Variants of a minibinder against a DNA repair methyltransferase

The target is a methylated-DNA--[protein]-cysteine S-methyltransferase from Gammaproteobacteria, or possibly one domain of it. The site is mostly helical, with a hydrophobic patch of leucine, phenylalanine and alanine next to a polar, arginine-rich stretch. The structures here are all computed, and every effect on binding is a prediction rather than a measurement.

Target sequence: MADQSSFDAVFDSPVGKLGIQVQGKILCRLGFLSGRYPLKQAQRTETCKVQRAILCYFDNPLAVPDIDFQLSGTLFQRKVWCALRRIPAGKVMTYGALAERLGTGARAVGNACRRNPVPIIVPCHRVVAQQGLGGFAGDHEGRLTKVKHWLLQAEGVEIRN

Starting design, a 63-residue minibinder: SLEEQYEVILADFRADKADNLTTMREWLERDGSEAERESAARDYVLIVRYYIRIWEEIVEANQ

Here is the predicted structure of the unmutated complex.
């Protein structure tokens, strides 16, 4: 998880607290934060606009978010993240299927998904395990798995436990 | 330049190697069998092949 002191705003959402880092008008990081993080009011108009645009996703999850963002990562990570963007709302791919398309292994794809700097916008939640949501996401408390479940349900994806 | 692209590729490969190796060690130390260690190692080799393919494409594009 990102250092909380680096976020420009921390706000409530239907999936818990979200933190964002915005440079100029560009979203650089979105984090799913635990409830222990203090709220932080956005200090700039640009940050407020990004915050509002993210919250609009929760009102209309099938719409493509109108948010400018930046992906900072390795060539491999960015290749994976770009492929994620092609998965439309309401659809999913398995880690294995995505890995085959990219000429790589499913574990490496999963690890790149874990490093996604702007989830929701780059829809790593739309990649699932062959059986269920995915069993390894580094989710100690089940919080990120519950967020993933919520996002998929909001997009109309049928999920079975 | 070609040299600049090479240095970016090398830096990215090293970063991906370190990150994936750390994650795989953590998983295998908790729950890994010998068969899972072999499978994870094979998956890691595919990252290496990805970077080789990227480099080959860059070289071809600069001919």
């Amino acid at each position: 998880m990102a250092d909380q002191s680096s976020f420009d705003a921390v706000f409530d959402s239907p999936v818990g607290k979200l933190g964002i880092q915005v440079q100029g008008k560009i979203l650089c990081r979105l984090g799913f934060l635990s409830g222990r993080y203090p709220l932080k009011q956005a200090q700039r108009t640009e940050t407020c606009k990004v915050q509002r645009a993210i919250l609009c996703y929760f009102d209309n999850p099938l719409a493509v978010p109108d948010i400018d963002f930046q992906l900072s990562g390795t060539l491999f990570q960015r290749k994976v993240w770009c492929a994620l963007r092609r998965i439309p709302a309401g659809k999913v791919m398995t880690y294995g299927a995505l890995a085959e398309r990219l000429g790589t292994g499913a574990r490496a794809v999963g690890n790149a998904c874990r490093r996604n700097p702007v989830p929701i916008i780059v829809p790593c939640h739309r990649v699932v395990a062959q059986q269920g949501l995915g069993g390894f996401a580094g989710d100690h408390e089940g919080r990120l798995t519950k967020v993933k479940h919520w996002l998929l349900q909001a997009e109309g994806v049928e999920i079975r436990n | 330049s070609l040299e600049e692209q090479y240095e970016v590729i090398l830096a990215d490969f090293r970063a991906d190697k370190a990150d994936n190796l750390t994650t795989m060690r953590e998983w295998l130390e908790r729950d890994g069998s010998e068969a899972e260690r072999e499978s994870a190692a094979r998956d890691y080799v595919l990252i290496v092949r990805y970077y080789i393919r990227i480099w080959e494409e860059i070289v071809e594009a600069n001919q």

The binder meets the site with two helices. On helix 1, D12 and D16 hydrogen-bond to the target around T74 and L75, while D19, N20 and T23 gather at target N111. On helix 2, D43 forms a salt bridge with target R107, and Y50, Y51 and I54 cover target L75 and F76. Each trial mutates the best design so far, called the parent, and is judged against it.

Trial 1. D16E/Y51W enlarges one residue on each helix. D16 hydrogen-bonds to target T74 and lies against T74 and F76, while Y51 contacts target L75 and F76 and hydrogen-bonds to the F76 backbone. The pair is predicted to be deleterious, and the parent stays. The variant cannot be placed reliably on the target. Either larger side chain could upset a closely spaced hydrogen bond, but their effects cannot be separated.

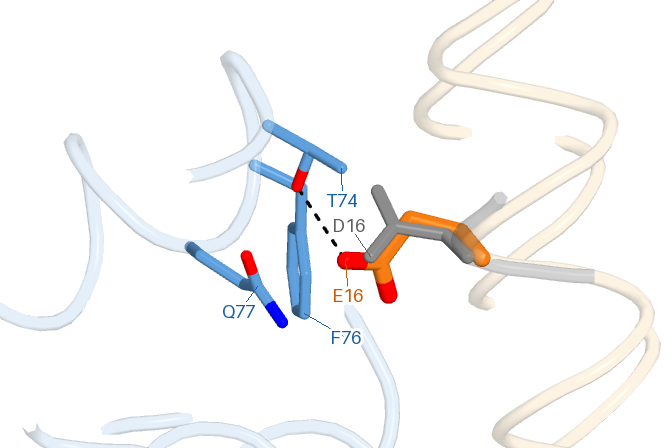
D16E beside target T74, F76 and Q77, with the old side chain in gray, the new one in orange and target residues in blue. The close-ups each come from a single predicted structure, whose polar contacts are dashed; the text goes by what most predictions agree on, which may be fewer bonds.

Trial 2. S39D puts an acid on helix 2, where the serine hydrogen-bonds to target R107. The mutation is predicted to be neutral and is not kept. The aspartate only grazes R107, and binder Y51 loses contact with target L75. An opposite charge near an arginine probably adds little unless the geometry lets the two pair.

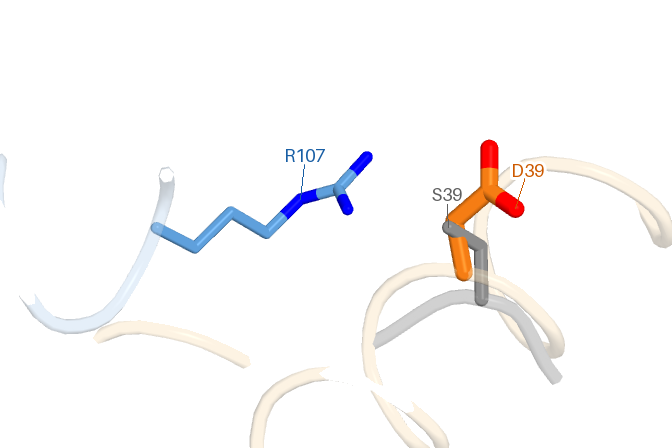
S39D beside target R107.

Trial 3. D12I/D16Q removes two acids from helix 1. D12 rests on target T74 and hydrogen-bonds to the L75 backbone, and D16 hydrogen-bonds to T74 and touches F76. The variant ranks far worse and is dropped. With no dependable model of the complex, the reason is an inference: isoleucine has no side-chain hydrogen-bonding group, and glutamine changes both reach and charge, so this polar anchor may be lost.

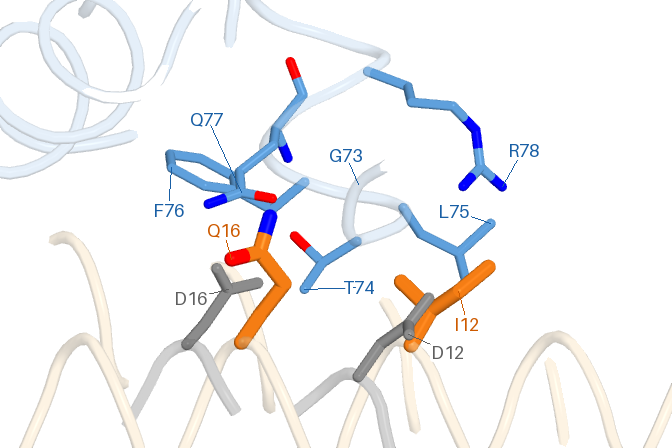
D12I/D16Q laid onto the parent's pose, with target G73 through R78.

Trial 4. I9W places a large aromatic ring on helix 1, where the isoleucine only just reaches target L75. The result is a predicted gain, and W9 is carried forward. The tryptophan lies against L75, as binder D12 now does too. Binder N20 shifts its packing from target N111 to A108, and L46 picks up target G105. The broad indole probably helps by covering a hydrophobic side chain that isoleucine leaves partly exposed.

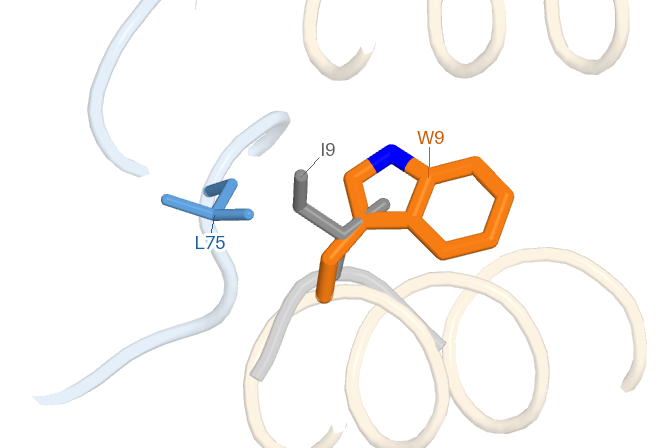
I9W beside target L75.

Trial 5. D19S/R53Y replaces two charged residues. D19 on helix 1 hydrogen-bonds to target N111 and forms a salt bridge with R115, and R53 on helix 2 hydrogen-bonds to the backbone of target L102 and G103. This variant ranks worse, so the parent stands. S19 makes a hydrogen bond to R115 in place of the salt bridge, Y53 finds no lasting partner, and the backbone of binder S39 loses its bond to target R107. The thinner polar network is a plausible cause, though neither mutation is tested alone.

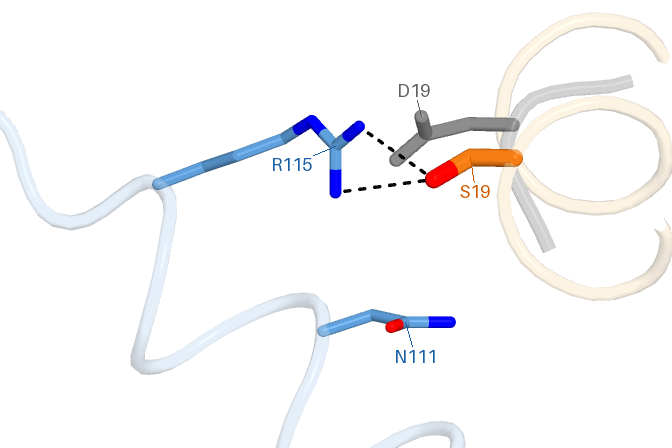
D19S beside target N111 and R115.

Trial 6. D16P/D19P puts two prolines into helix 1, replacing the aspartate at target T74 and F76 and the one at target N111 and R115. The predicted loss is large, and both aspartates stay. No trustworthy binding mode emerges. Proline lacks the amide hydrogen that a helix needs, so the pair probably distorts the backbone as well as removing two sets of polar contacts.

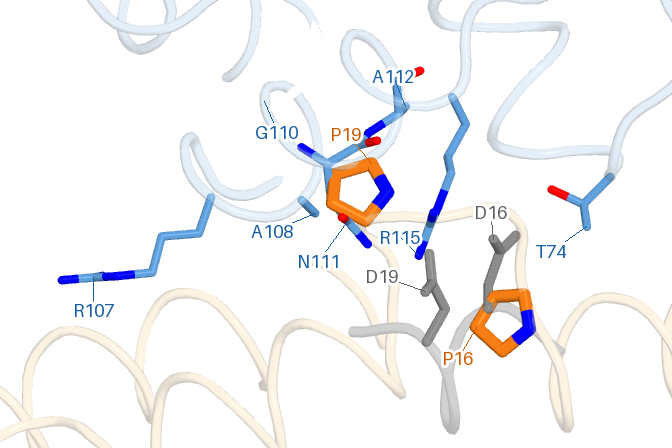
D16P/D19P laid onto the parent's pose, with target residues including T74, R107, N111 and R115.

Trial 7. D16E/L46I makes two chemically conservative changes. D16 sits against target T74 and F76, hydrogen-bonded to the threonine, and L46 on helix 2 lies on the target loop at T104 and G105. Together they are predicted to be strongly deleterious, and neither is kept. The placement is too uncertain to read contacts from. D16E also appears in trial 1, which suggests that the extra methylene fits poorly, but a β-branched isoleucine against the loop could contribute too.

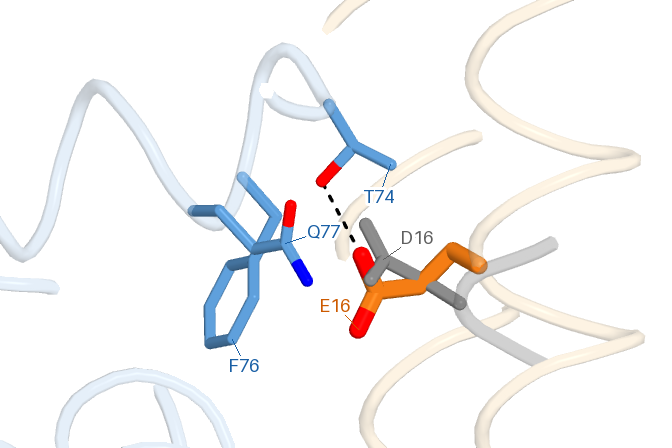
D16E beside target T74, F76 and Q77.

Trial 8. Y51F removes the hydroxyl from a helix 2 tyrosine that contacts target L75 and F76 and hydrogen-bonds to the F76 backbone. It ranks far worse, and tyrosine is retained. The variant has no well-defined position on the target. Since the ring is unchanged, the hydroxyl appears to matter in this parent, perhaps because its hydrogen bond fixes the ring over the hydrophobic patch.

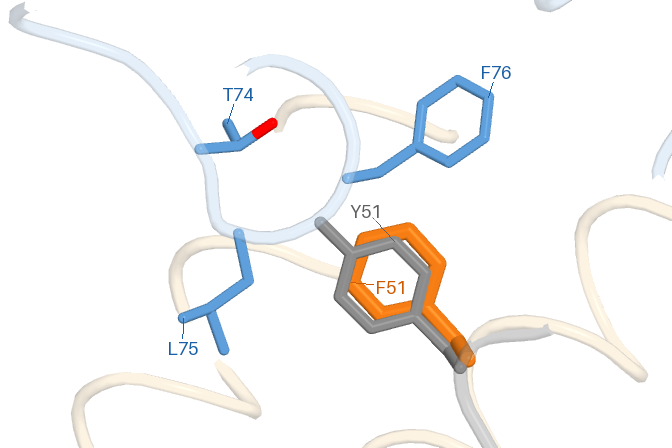
Y51F beside target T74, L75 and F76.

Trial 9. A40S adds a hydroxyl to a helix 2 alanine that lies against target R107. This gives a predicted loss, and the parent is unchanged. S40 does hydrogen-bond to R107, but the bond from the neighbouring binder S39 backbone to that arginine disappears. The new bond may simply displace a better one, and serine is also less favorable than alanine in a helix.

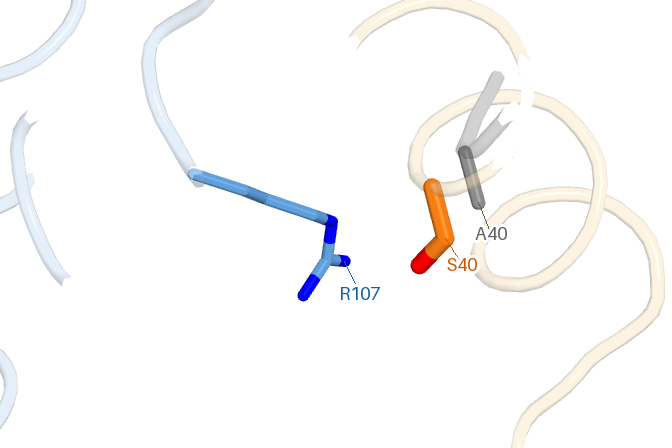
A40S beside target R107.

Trial 10. N20L swaps an amide for a hydrocarbon of similar size on helix 1, where the asparagine now rests on target A108. The predicted gain is large, and L20 joins the parent. Leucine contacts both R107 and A108. Binder D19 now packs against target N111 and bonds to it through its backbone instead of its side chain, while L46 leaves target G105. Leucine probably suits the alanine methyl and the aliphatic stem of the arginine, and it avoids the cost of burying an amide.

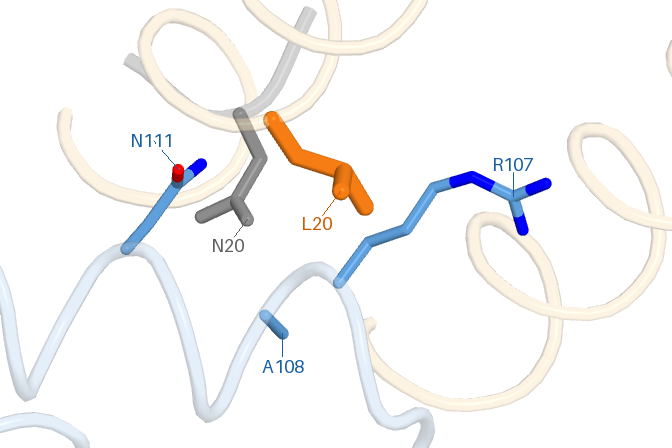
N20L beside target R107, A108 and N111.

Trial 11. W9Q exchanges the helix 1 tryptophan on target L75 for a smaller, polar side chain. The variant ranks far worse, so W9 remains. Glutamine makes no persistent contact. Binder Y51 also loses target L75, R53 loses its bond to the target L102 backbone, and E57 loses its salt bridge with target K79. Taken with trial 4, this suggests that a large hydrophobic group here both covers L75 and helps seat the adjacent part of helix 2.

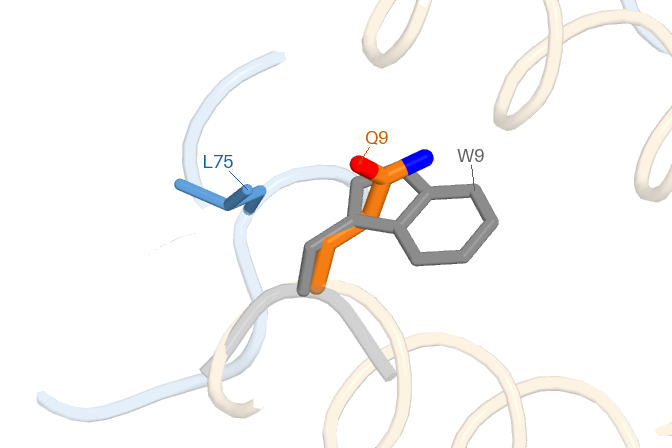
W9Q beside target L75.

Trial 12. L20F tries an aromatic ring in place of the leucine against target R107 and A108. It is predicted to be strongly deleterious and is discarded. Phenylalanine touches the same two residues, but its surroundings change. Binder D19 returns to a side-chain bond with target N111 and stops packing there, E36 loses its salt bridge with target R107, and I47 gains contact with target A108. Hydrophobicity alone seems insufficient, and the ring may be too bulky for a space that suits leucine.

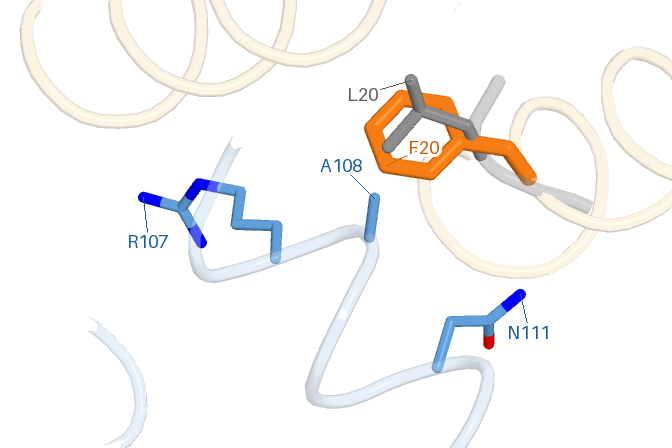
L20F beside target R107, A108 and N111.

Trial 13. I47M puts a longer, more flexible side chain on helix 2, where the isoleucine contacts target F76. The ranking hardly moves, and the parent is kept. Methionine also lies against F76 and adds no partner, so one aliphatic side chain apparently serves about as well as the other.

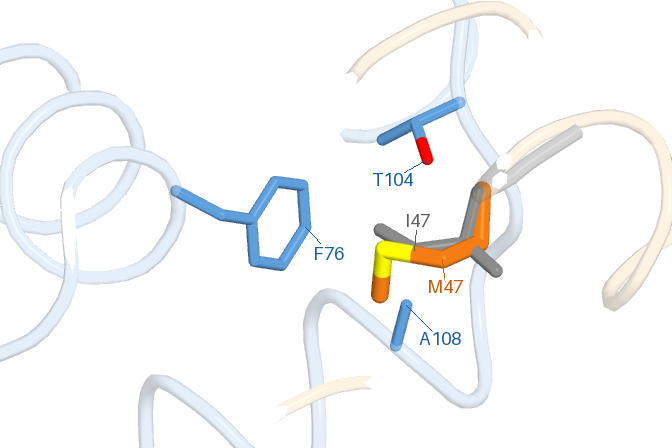
I47M beside target F76, T104 and A108.

Trial 14. W27D/I47F changes both helices. W27 on helix 1 has no stable target contact in this parent, and I47 touches target F76. The pair is predicted to be beneficial, and both mutations are carried forward. D27 forms a salt bridge with target R107, and F47 spans target F76 and A108. Binder T23 gains contact with R107, D43 bonds to the target A106 backbone, and the L46 backbone bonds to target T104, although Y51 loses target L75. Charge pairing and fuller hydrophobic packing are both plausible reasons, and the trial cannot divide the credit.

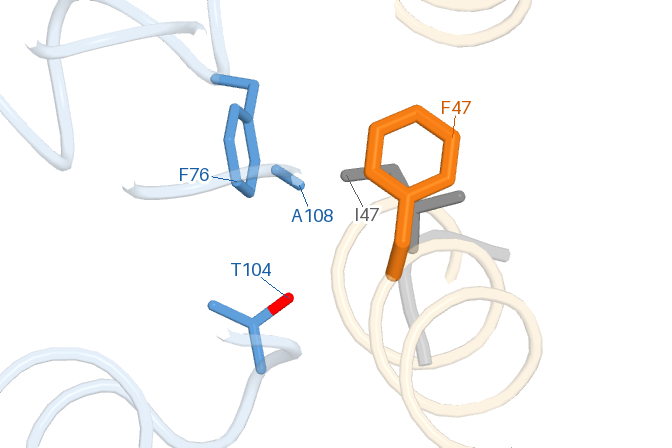
I47F beside target F76, T104 and A108.

Trial 15. I58K introduces a lysine near the end of helix 2, where the isoleucine makes only glancing contact with target L75. The predicted effect is neutral, and I58 stays. Lysine lies against L75, presumably through its methylenes, while the backbone bond from binder L46 to target T104 is lost. These changes may cancel, or this peripheral position may matter little.

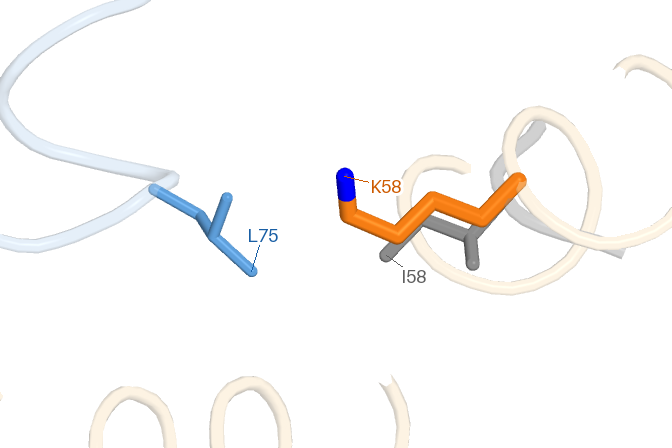
I58K beside target L75.

Trial 16. D19L/I54M alters one polar and one hydrophobic contact. D19 touches target N111, bonds to it through its backbone and pairs with target R115, while I54 contacts target L75, F76 and K79. The variant ranks about level with the parent and is not adopted. L19 packs against R115, M54 keeps the isoleucine's partners, and binder L46 loses its backbone bond to target T104. Packing along the arginine may make up for the lost polar contacts, though M54 could also be masking a cost.

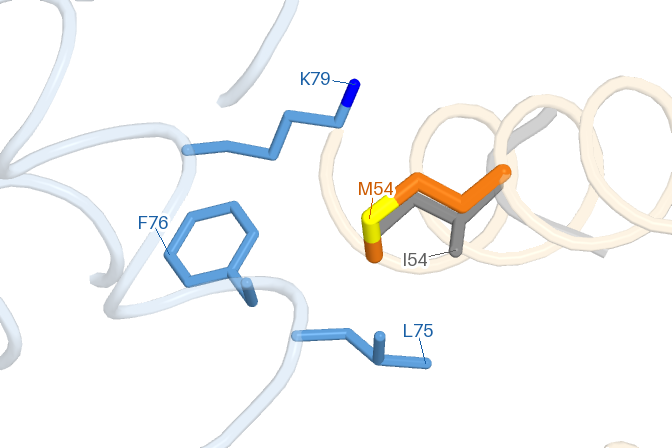
I54M beside target L75, F76 and K79.

Trial 17. A40E adds an acid to helix 2, where the alanine now only brushes target R107. It is predicted to be neutral, leaving the parent in place. Glutamate lies against R107 without forming a salt bridge. Binder M24 gains contact with that arginine as T23 loses it, and the L46 backbone no longer bonds to target T104. With binder D27, E36 and D43 already paired to R107, another acid probably has little to add.

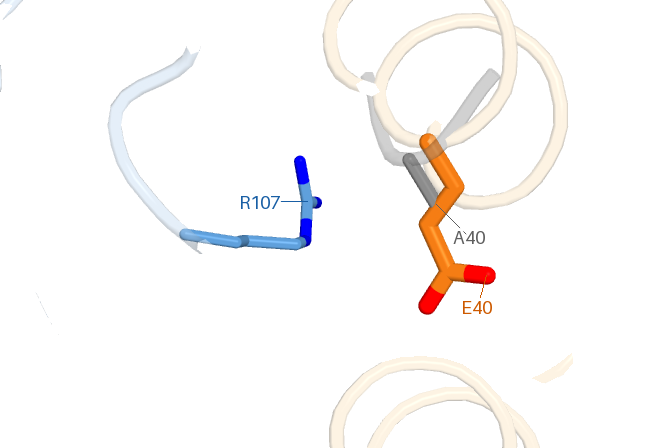
A40E beside target R107.

The best design overall is the one from trial 14, which carries I9W/N20L/W27D/I47F. It ranks far better than the start, and its interface is predicted with confidence.

Final sequence: SLEEQYEVWLADFRADKADLLTTMREDLERDGSEAERESAARDYVLFVRYYIRIWEEIVEANQ

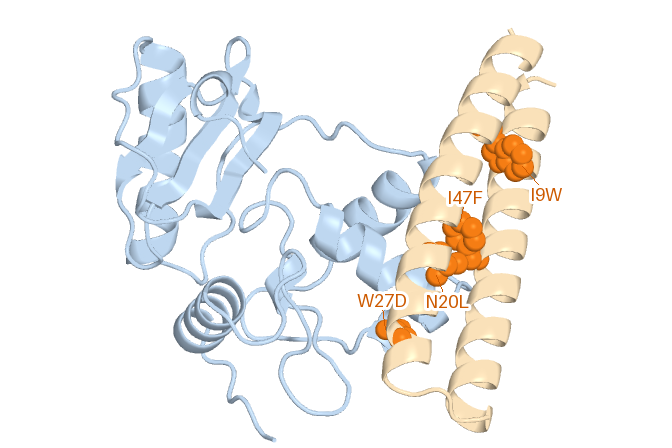
The whole final complex, with the target in pale blue, the binder in pale orange and the side chains of I9W/N20L/W27D/I47F as orange spheres.

For this target, the predictions favor well-fitted hydrophobic cover over L75, F76 and A108. On the binder, that means tryptophan at position 9 and leucine at 20, the two gains supported by single mutations, along with Y50, Y51 and hydrophobic residues at 47 and 54. Tyrosine is preferred to phenylalanine at 51, although its hydrogen bond is absent from the final model. Around this patch, the models favor short acids at binder 12 and 16 for target T74 and the L75 backbone. They also place binder D27, E36 and D43 around target R107, D19 at target N111 and R115, and E57 opposite target K79. D27 and F47 are supported only as a pair, and position 19 accepts leucine when it comes with I54M.

The predictions argue against glutamine at binder position 9, phenylalanine at 20, serine at 40 and prolines in helix 1. Every variant that replaces D16 ranks worse, though each carries a second mutation, and D19S/R53Y is also disfavored. Extra acids at 39 or 40 bring no predicted gain, so a charge seems worth adding only where it can pair with its partner.